# Antibody mutants against a bacterial DUF1330 protein

The target was a bacterial DUF1330 domain-containing protein. Its site was mainly helical, with two arginines contributed by strands, and the binder was an antibody Fv.

Target sequence: MAKAYIIGQVTVHNPEGYTKYSQHVPATLAQYGGKYLVRGGDCTQLEGTAQGNRRVVIEFASREAAQTWYNSPEYQAILPHRKANSEGHIALVDGFEG

Starting Fv: VH: QVQLVQSGAEVKKPGASVKVSCKASGYTFTDFFIHWVRQAPGQGLEWMGYIDPSEGLTSYHQNFKDRVTMTRDTSISTAYMELSRLRSDDTAVYYCARTAVMIKGGYIMGIWGQGTTVTVSS VL: DIVMSQSPSSLSASVGDRVTITCKSSQSLSTEGSELYFLAWYQQKPGKSPKLLIYWASRRASGVPDRFSGSGSGTDFTLTISSLQPEDFATYYCQQELDDDTFGQGTKLEIK

Predicted structure:
């Protein structure tokens, strides 16, 4: 069984407004089995053009669990705060089992 | 078990500052915001603001923006609220609170500290 | 600021009564496209910290008796206690969590 990961690369342009989203995300993750591995930690750009100033990595037990969380009523209720206060890319990626 | 334990009661004179501490235990301190709420004698609950303990970012209610500072020390899992230029109407019980956590199975735990009484009198 | 208005400000009731407390917000407590409302109800007894009863307007918190129920949508919300018990005499607050987490003024429930 491969784990799956939500990988976020966002630019937060209104940090205070973003907290209306970020304060609730942990509760939605706890309900649907997600675990932060990276949550806005310091990022050093080693190569290439930076794709956002905030990085997140969220681990789920399966792709289906991650999809259930992303599409959940609870997460979708807070999502507008993220979209209003940031820009970027959110992807769901299968884990490597090596 | 999850707990928020606050510092003891304070008596202050007008114009002074007070700093209340809130020590968290039983969970990962940086995972959840800490809110500060006060209650004057015989009055309702008044939200003052919150802090994201992971990043130190804050949001303050407009009534307190000029006088409140919320900080934290992640090494000891402790949040702080400092209120300056105290007035007699700042006499209140000050609470720290962590927002409820949704857990599979339908329960949420709202966690509040025991409260810290701050008395401002001349 | 989202203004939260509770009514009544106080009431007297007897054990066994059905009690209804209302809360009205100055704007809708949902985000676009959502049917979940950022509304919570708290119980507070004298000298004690508030205790969460209801979240998302209608979901009961863990350990809260089923005589407590929440309902409502948009801007109008209700807490109902179906059969009042002696331990339910307290002050009740609604709280919005959409923007800056403001509270209603409270409703004091007293024994008749």
């Amino acid at each position: 069984m491969a784990k799956a990961y939500i990988i976020g690369q966002v630019t937060v342009h209104n940090p205070e407004g973003y907290t209306k989203y970020s304060q609730h995300v942990p509760a939605t993750l706890a309900q649907y089995g997600g675990k932060y591995l990276v949550r806005g930690g310091d990022c050093t750009q080693l190569e290439g053009t930076a794709q956002g100033n905030r990085r997140v990595v969220i681990e789920f037990a399966s792709r289906e669990a991650a999809q259930t969380w992303y599409n959940s009523p609870e997460y979708q209720a807070i999502l507008p705060h993220r979209k209003a206060n940031s820009e970027g890319h959110i992807a769901l990626v299968d884990g490597f089992e090596g | 078990q999850v707990q928020l334990v606050q510092s003891g009661a304070e008596v202050k004179k007008p114009g002074a500052s007070v700093k209340v501490s809130c020590k968290a235990s039983g969970y990962t301190f940086t995972d959840f915001f800490i809110h500060w709420v006060r209650q004057a004698p015989g009055q309702g609950l008044e939200w003052m603001g919150y802090i994201d303990p992971s990043e130190g970012l804050t949001s303050y209610h407009q009534n307190f923006k000029d006088r409140v500072t919320m900080t934290r020390d992640t090494s000891i899992s402790t949040a702080y609220m400092e209120l300056s230029r105290l007035r007699s109407d700042d006499t209140a019980v000050y609470y720290c609170a962590r927002t409820a956590v949704m857990i599979k199975g339908g329960y949420i735990m709202g966690i509040w500290g025991q409260g810290t009484t701050v008395t401002v009198s001349s | 600021d989202i203004v939260m208005s509770q009514s009544p400000s106080s009431l007297s009731a007897s054990v066994g009564d059905r009690v209804t407390i209302t809360c009205k917000s100055s704007q809708s407590l949902s985000t676009e496209g959502s049917e979940l409302y950022f509304l919570a109800w708290y119980q507070q007894k004298p000298g004690k910290s508030p205790k969460l009863l209801i979240y998302w307007a209608s979901r009961r918190a863990s350990g809260v008796p089923d005589r407590f129920s929440g309902s409502g949508s948009g801007t109008d919300f209700t807490l109902t206690i179906s059969s009042l018990q002696p331990e339910d005499f307290a002050t009740y607050y609604c709280q919005q969590e959409l923007d800056d987490d403001t509270f209603g003024q409270g409703t004091k429930l007293e024994i008749k």

Numbering runs sequentially along each chain, not by an antibody scheme. All structures and outcomes were computed, and none was confirmed by experiment.

## Heavy CDR-H2

Heavy p.Tyr50Phe changed a tyrosine that hydrogen-bonded to target Thr19 and lay against Thr19 and Gln23. The mutant was predicted to bind less strongly than the starting design. Phenylalanine kept only the Thr19 packing, and heavy Ser59 stopped packing against target Glu16, suggesting that the hydroxyl helped seat this loop.

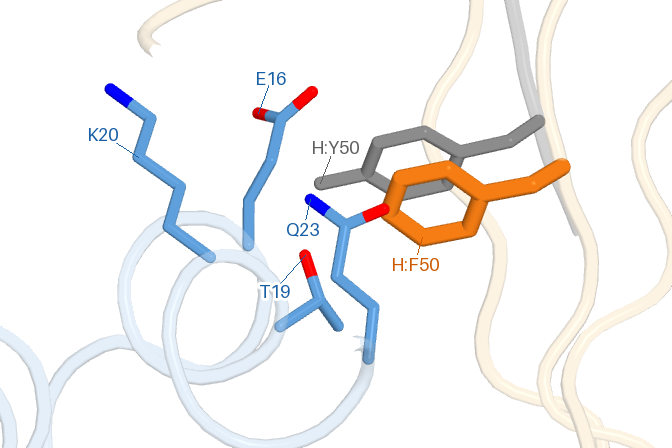
Heavy p.Tyr50Phe, with the old side chain gray, the new one orange, and target Glu16, Thr19, Lys20 and Gln23 blue. These views use one predicted model apiece and draw its polar contacts as dashes; the text follows the consensus of the predictions, so the two can differ.

Heavy p.Ser54Phe and p.Leu57Ile replaced a serine with no lasting contact and a leucine resting on target Pro15 and Thr19. Owing to the pair, the modelled complex strengthened, and this became the working design. Isoleucine kept the leucine's partners, while phenylalanine reached target Arg39. Covering the arginine plausibly helped, though neither mutation was tested alone.

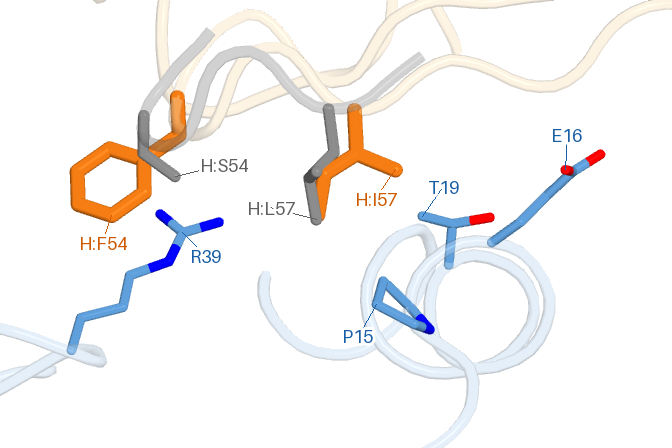
Heavy p.Ser54Phe and p.Leu57Ile with target Pro15, Glu16, Thr19 and Arg39.

## Contact loops of both chains

Light p.Phe38Thr replaced a ring lying against target His24, Ala77 and Ile78, and light p.Leu98His a residue grazing target Lys20 and His81. Together they were a large setback for predicted binding. The Fv could not be placed reliably, perhaps because threonine left that largely nonpolar patch uncovered.

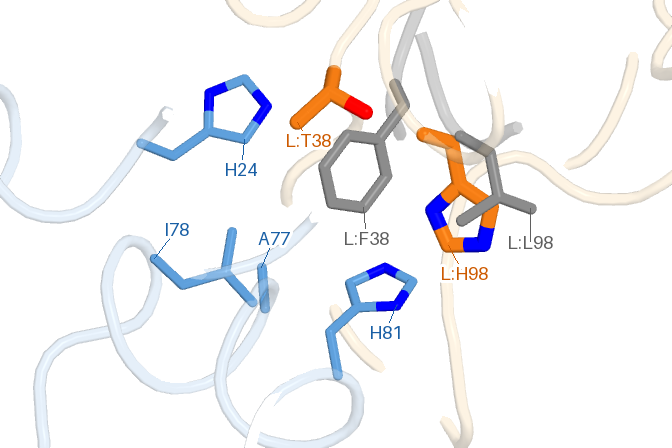
Light p.Phe38Thr and p.Leu98His with target His24, Ala77, Ile78 and His81.

Heavy p.Phe54Leu exchanged the ring on target Arg39 for an aliphatic group. It made essentially no difference to computed complex formation and was not kept. Leucine also lay against the arginine, so aromaticity seemed unnecessary.

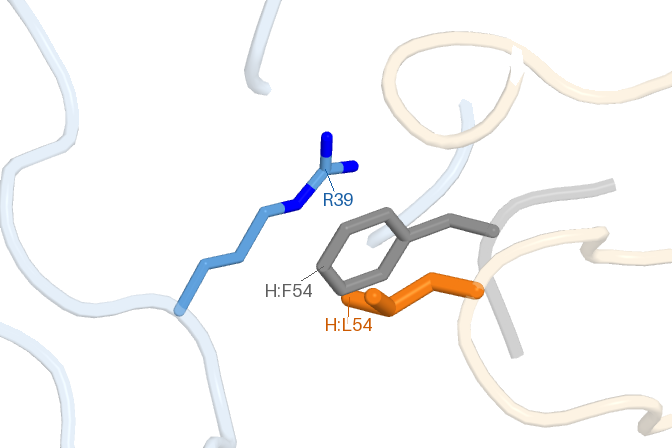
Heavy p.Phe54Leu beside target Arg39.

Heavy p.Asp31Phe and p.Glu55His came with light p.Asp101Gly. Heavy Glu55 had formed a salt bridge with target Arg54; heavy Asp31 had brushed target Pro26 and Arg39, and light Asp101 target Gln23. The mutant was predicted to bind far less strongly than the working design. Its placement was uncertain, but removing acids near two arginines may have spoiled the charge match.

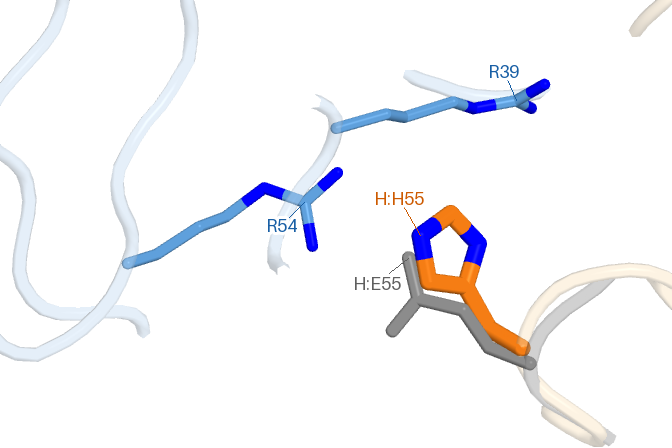
Heavy p.Glu55His, overlaid on the earlier design's pose, with target Arg39 and Arg54.

Heavy p.Tyr107Phe altered a hydrogen-bond partner of target Gln31, and light p.Phe38Val the ring on target His24, Ala77 and Ile78. With both, the modelled complex weakened sharply. No dependable geometry emerged; the missing hydroxyl, the missing ring or both could have been responsible.

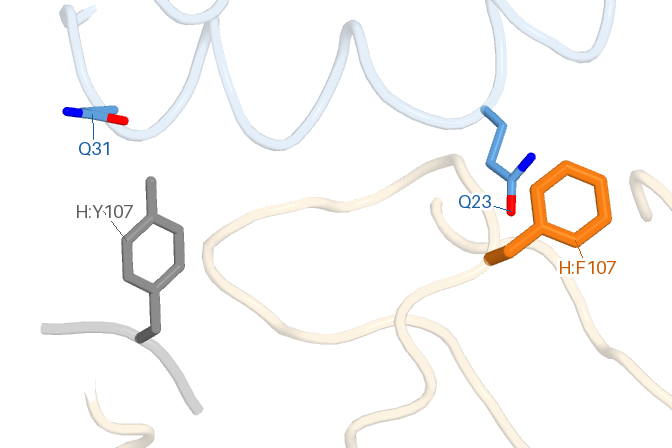
Heavy p.Tyr107Phe, overlaid on the earlier design's pose, with target Gln23 and Gln31.

Heavy p.Met102Phe replaced a methionine against target Ala30 and Gln31, while light p.Leu98Tyr replaced the leucine skimming target Lys20 and His81. The pair was a setback for predicted binding. Tyrosine packed against target His81, and nearby light residues gained contacts, but phenylalanine only grazed target Ala27, Ala30 and Gln31. A rigid ring may have fitted there less well than flexible methionine.

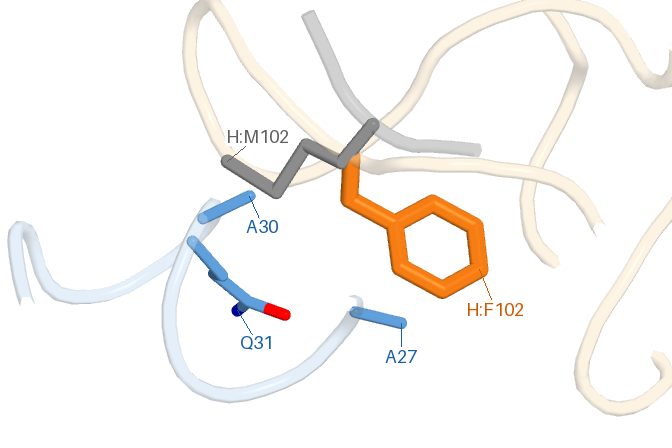
Heavy p.Met102Phe with target Ala27, Ala30 and Gln31.

Heavy p.Ser59Asp changed a hydrogen-bond partner of target Glu16, alongside light p.Phe38Ile at the target's Ile78 patch and light p.Leu98Asp near target Lys20 and His81. The computed consequence for complex formation was a large loss. No trustworthy arrangement was found. Repulsion from target Glu16 and loss of the ring were both plausible causes.

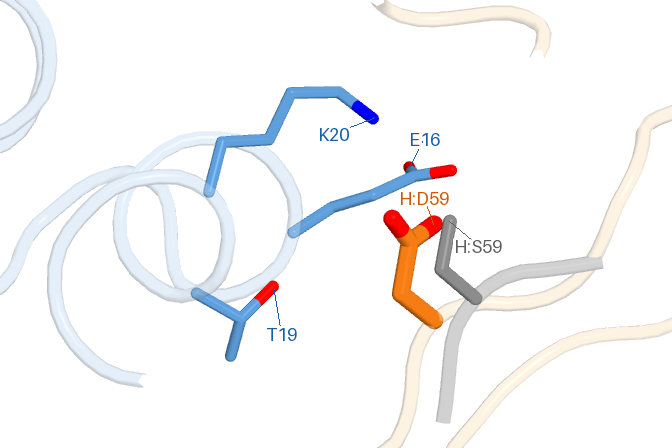
Heavy p.Ser59Asp with target Glu16, Thr19 and Lys20.

Heavy p.Tyr50Phe, at the hydrogen bond to target Thr19, was paired with heavy p.Thr58Tyr, at a marginal contact with target Glu16. The mutant was expected to bind less strongly than the working design. The new tyrosine found no stable partner, and hydrogen bonds to target Thr19 and, from heavy His35, to target Gln23 disappeared. This again suggested a role for the heavy Tyr50 hydroxyl.

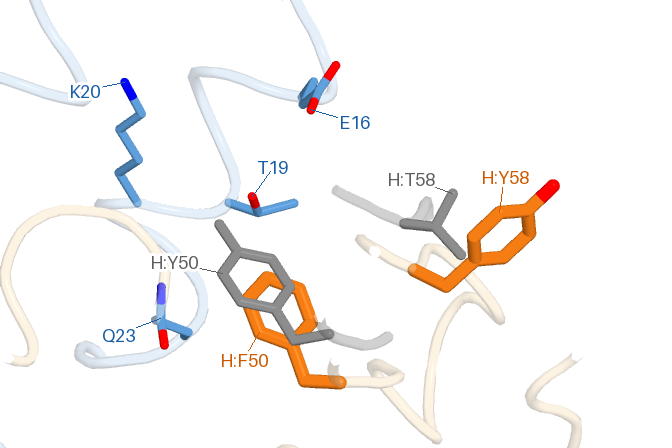
Heavy p.Tyr50Phe and p.Thr58Tyr with target Glu16, Thr19, Lys20 and Gln23.

## Light CDR-L1 and CDR-L3

Light p.Thr31Trp replaced a threonine that hydrogen-bonded to the target Ala77 backbone and touched Pro80 and His81. Owing to this mutation, the modelled complex weakened greatly. Tryptophan kept the packing and hydrogen-bonded to target His81, but lost the backbone bond. A small hydroxyl-bearing residue apparently suited this spot better than a bulky ring.

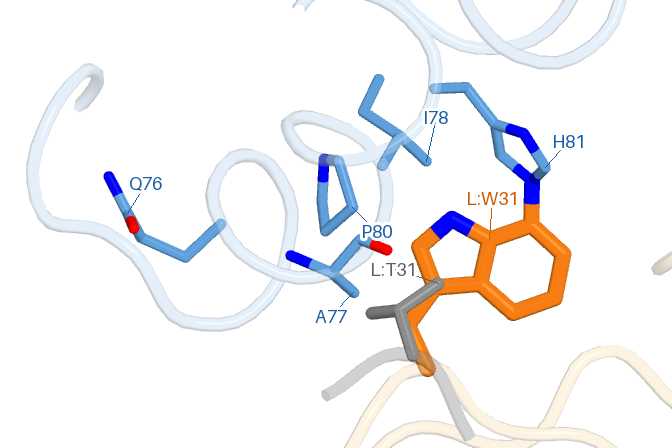
Light p.Thr31Trp with target Ala77, Pro80 and His81.

Light p.Thr31Asn and p.Phe38Tyr changed that threonine and the ring on target His24, Ala77 and Ile78. In this Fv they were a major setback for predicted binding. Asparagine retained the backbone bond, while tyrosine kept target His24 and Ile78 but lost Ala77. Lost threonine packing on target Pro80 and His81, or a hydroxyl in nonpolar surroundings, may have been costly.

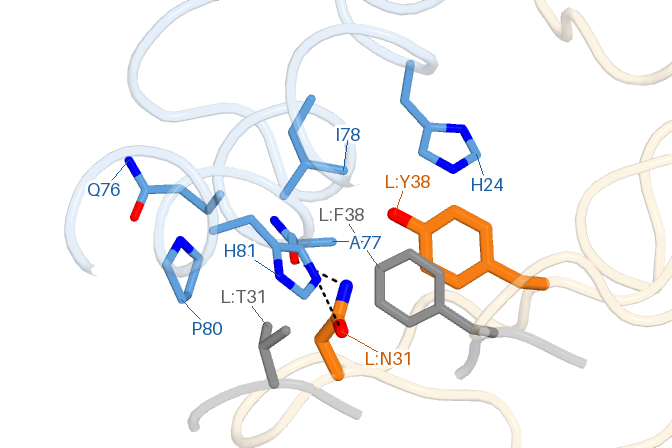
Light p.Thr31Asn and p.Phe38Tyr with target His24, Ala77, Ile78, Pro80 and His81.

Light p.Glu97Phe replaced a glutamate without a consistent target partner. The computed consequence for complex formation was a gain, and the mutation joined the working design. Phenylalanine lay against target His24, and heavy Val101 reached target Ala27, although some packing elsewhere lapsed. A ring probably complemented the flat histidine better than a carboxylate did.

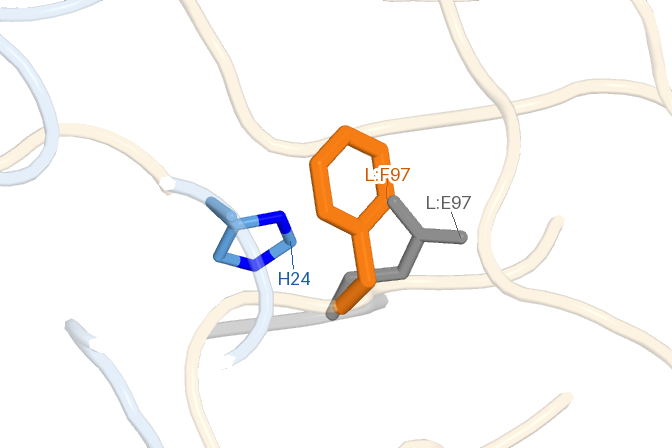
Light p.Glu97Phe beside target His24.

## Heavy CDR-H1 and the surrounding loops

Heavy p.Phe32Gly and p.Phe54Asp replaced rings on target Pro26 and Arg39, respectively, and light p.Thr31Ser trimmed the residue at target Ala77 and Pro80. The mutant was predicted to bind less strongly than the working design. Glycine made no lasting contact, aspartate scarcely reached the arginine, and serine kept only the backbone bond. Reduced packing at any of these sites could explain the result.

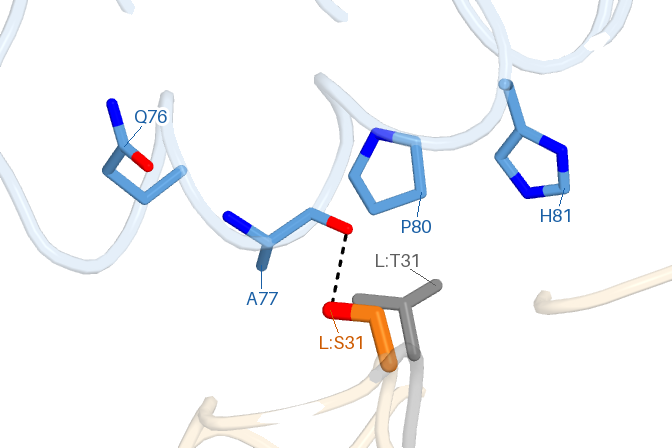
Light p.Thr31Ser with target Gln76, Ala77, Pro80 and His81.

Heavy p.Asp31Glu, p.Phe32Tyr and p.Ile108Gly changed an aspartate by then salt-bridged to target Arg39, the ring on target Pro26, and an isoleucine without steady contact. With these mutations the modelled complex strengthened, and all were carried forward. Glutamate made a backbone hydrogen bond with the arginine, tyrosine stayed on the proline, and glycine gained no partner. These contacts did not explain the gain.

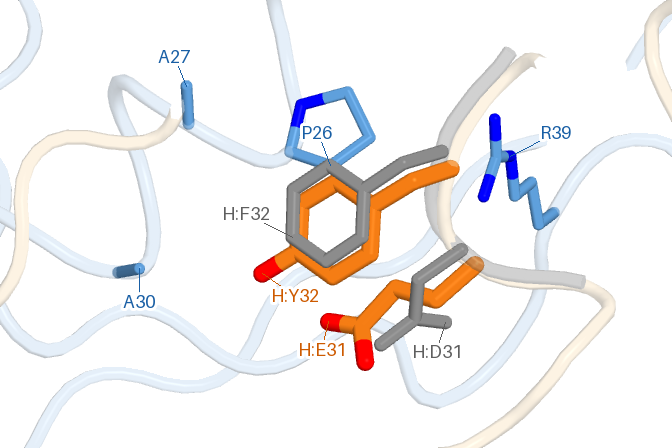
Heavy p.Asp31Glu and p.Phe32Tyr with target Pro26, Ala27, Ala30 and Arg39.

Heavy p.Met109Glu put a charge at a CDR-H3 position that did not engage the target. It was a roughly neutral change for predicted binding and was not retained. Glutamate also found no partner, which probably explained the tolerance.

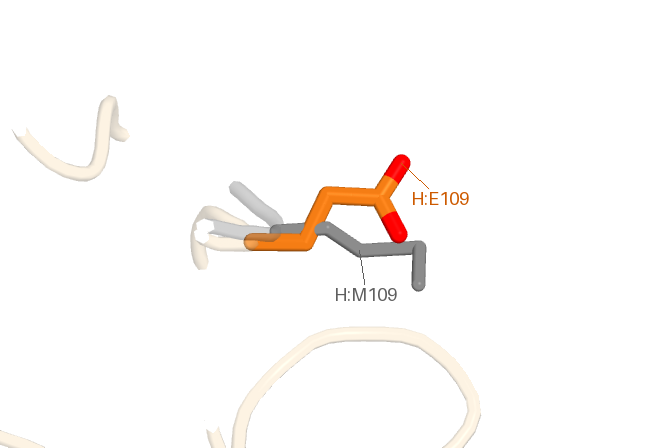
Heavy p.Met109Glu, with no target residue near enough to draw.

## Both faces of the interface

Heavy p.Ile57Lys replaced the isoleucine on target Pro15 and Thr19, and light p.Leu36Arg the leucine on target Pro73, Glu74 and Ala77. The computed consequence was a large loss in complex formation. The Fv had no reliable placement; long, charged side chains presumably suited one or both proline-containing patches poorly.

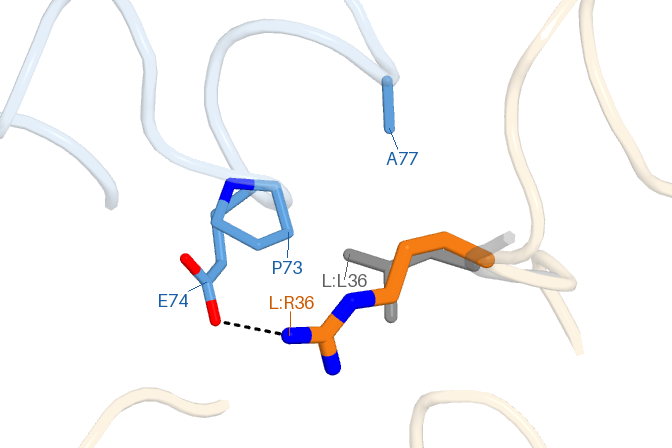
Light p.Leu36Arg with target Pro73, Glu74 and Ala77.

Heavy p.Glu31Asp and p.Tyr32Phe restored the earlier residues at target Arg39 and Pro26, while light p.Phe97Asp replaced the ring on target His24. The mutant was predicted to bind less strongly than the working design. Heavy Asp31 regained its salt bridge and heavy Phe32 stayed on the proline, but light Asp97 hardly met the histidine. That lost packing was a likely contributor, though inseparable from the reversions.

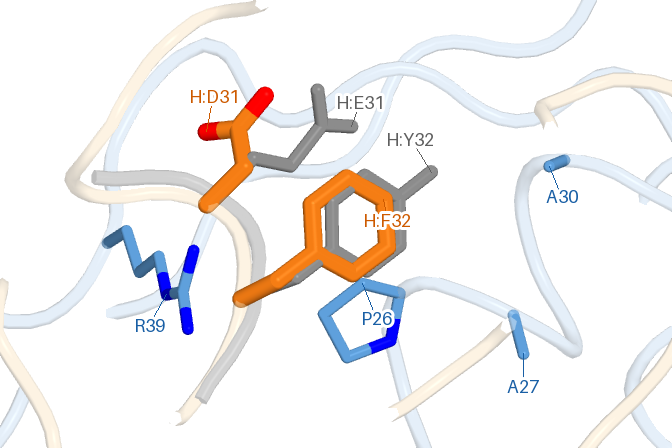
Heavy p.Glu31Asp and p.Tyr32Phe with target Pro26, Ala27, Ala30 and Arg39.

Heavy p.Thr30Gln changed a residue grazing target Arg39, light p.Thr31Phe the threonine at target Ala77 and Pro80, and light p.Leu36Asn the leucine on target Pro73, Glu74 and Ala77. Owing to these, the modelled complex weakened greatly. Glutamine remained peripheral, phenylalanine touched target Pro80 and His81 without the backbone bond, and asparagine kept only target Ala77. A loosened CDR-L1 seemed the likeliest cause.

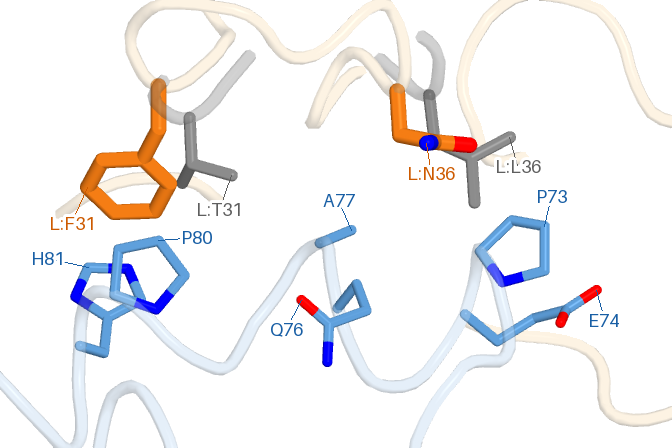
Light p.Thr31Phe and p.Leu36Asn with target Pro73, Glu74, Ala77, Pro80 and His81.

## The whole interface

The best design carried heavy p.Asp31Glu, p.Phe32Tyr, p.Ser54Phe, p.Leu57Ile and p.Ile108Gly with light p.Glu97Phe. Its predicted binding was far better than the start's, and its interface was modelled with confidence.

Final Fv: VH: QVQLVQSGAEVKKPGASVKVSCKASGYTFTEYFIHWVRQAPGQGLEWMGYIDPFEGITSYHQNFKDRVTMTRDTSISTAYMELSRLRSDDTAVYYCARTAVMIKGGYGMGIWGQGTTVTVSS VL: DIVMSQSPSSLSASVGDRVTITCKSSQSLSTEGSELYFLAWYQQKPGKSPKLLIYWASRRASGVPDRFSGSGSGTDFTLTISSLQPEDFATYYCQQFLDDDTFGQGTKLEIK

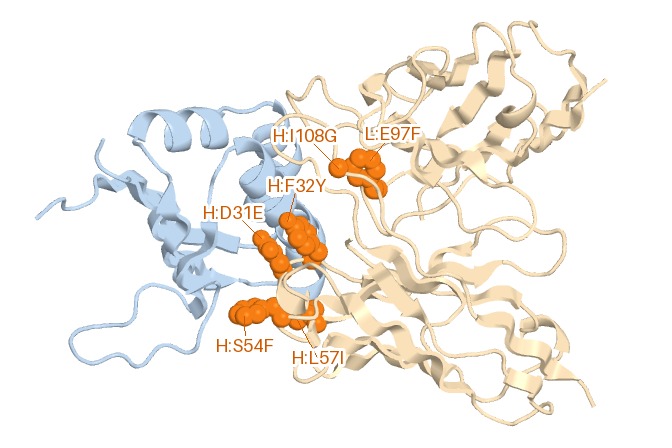
The final complex, with the target pale blue, the Fv pale orange and side chains differing from the start as orange spheres.

On the heavy chain, the predictions favored Tyr50, with its hydroxyl on target Thr19, and either phenylalanine or leucine at 54 against target Arg39. Combined mutants gave less direct support for a ring at heavy 32 on target Pro26, an aliphatic residue at heavy 57, heavy Glu55 opposite target Arg54, and heavy Ser59 beside target Glu16.

On the light chain, they favored Phe97 against target His24, and Thr31, which both bonded to the target Ala77 backbone and touched Pro80. Light Leu36 and Phe38 covered the surface around target Ala77, and every mutant replacing either fared far worse, although each also carried other mutations.

The predictions argued against bulky rings at light 31 and, more tentatively, against charged or small polar residues at the nonpolar packing positions. They favored adding packing from unengaged positions while preserving the hydrogen bonds to target Thr19 and Ala77.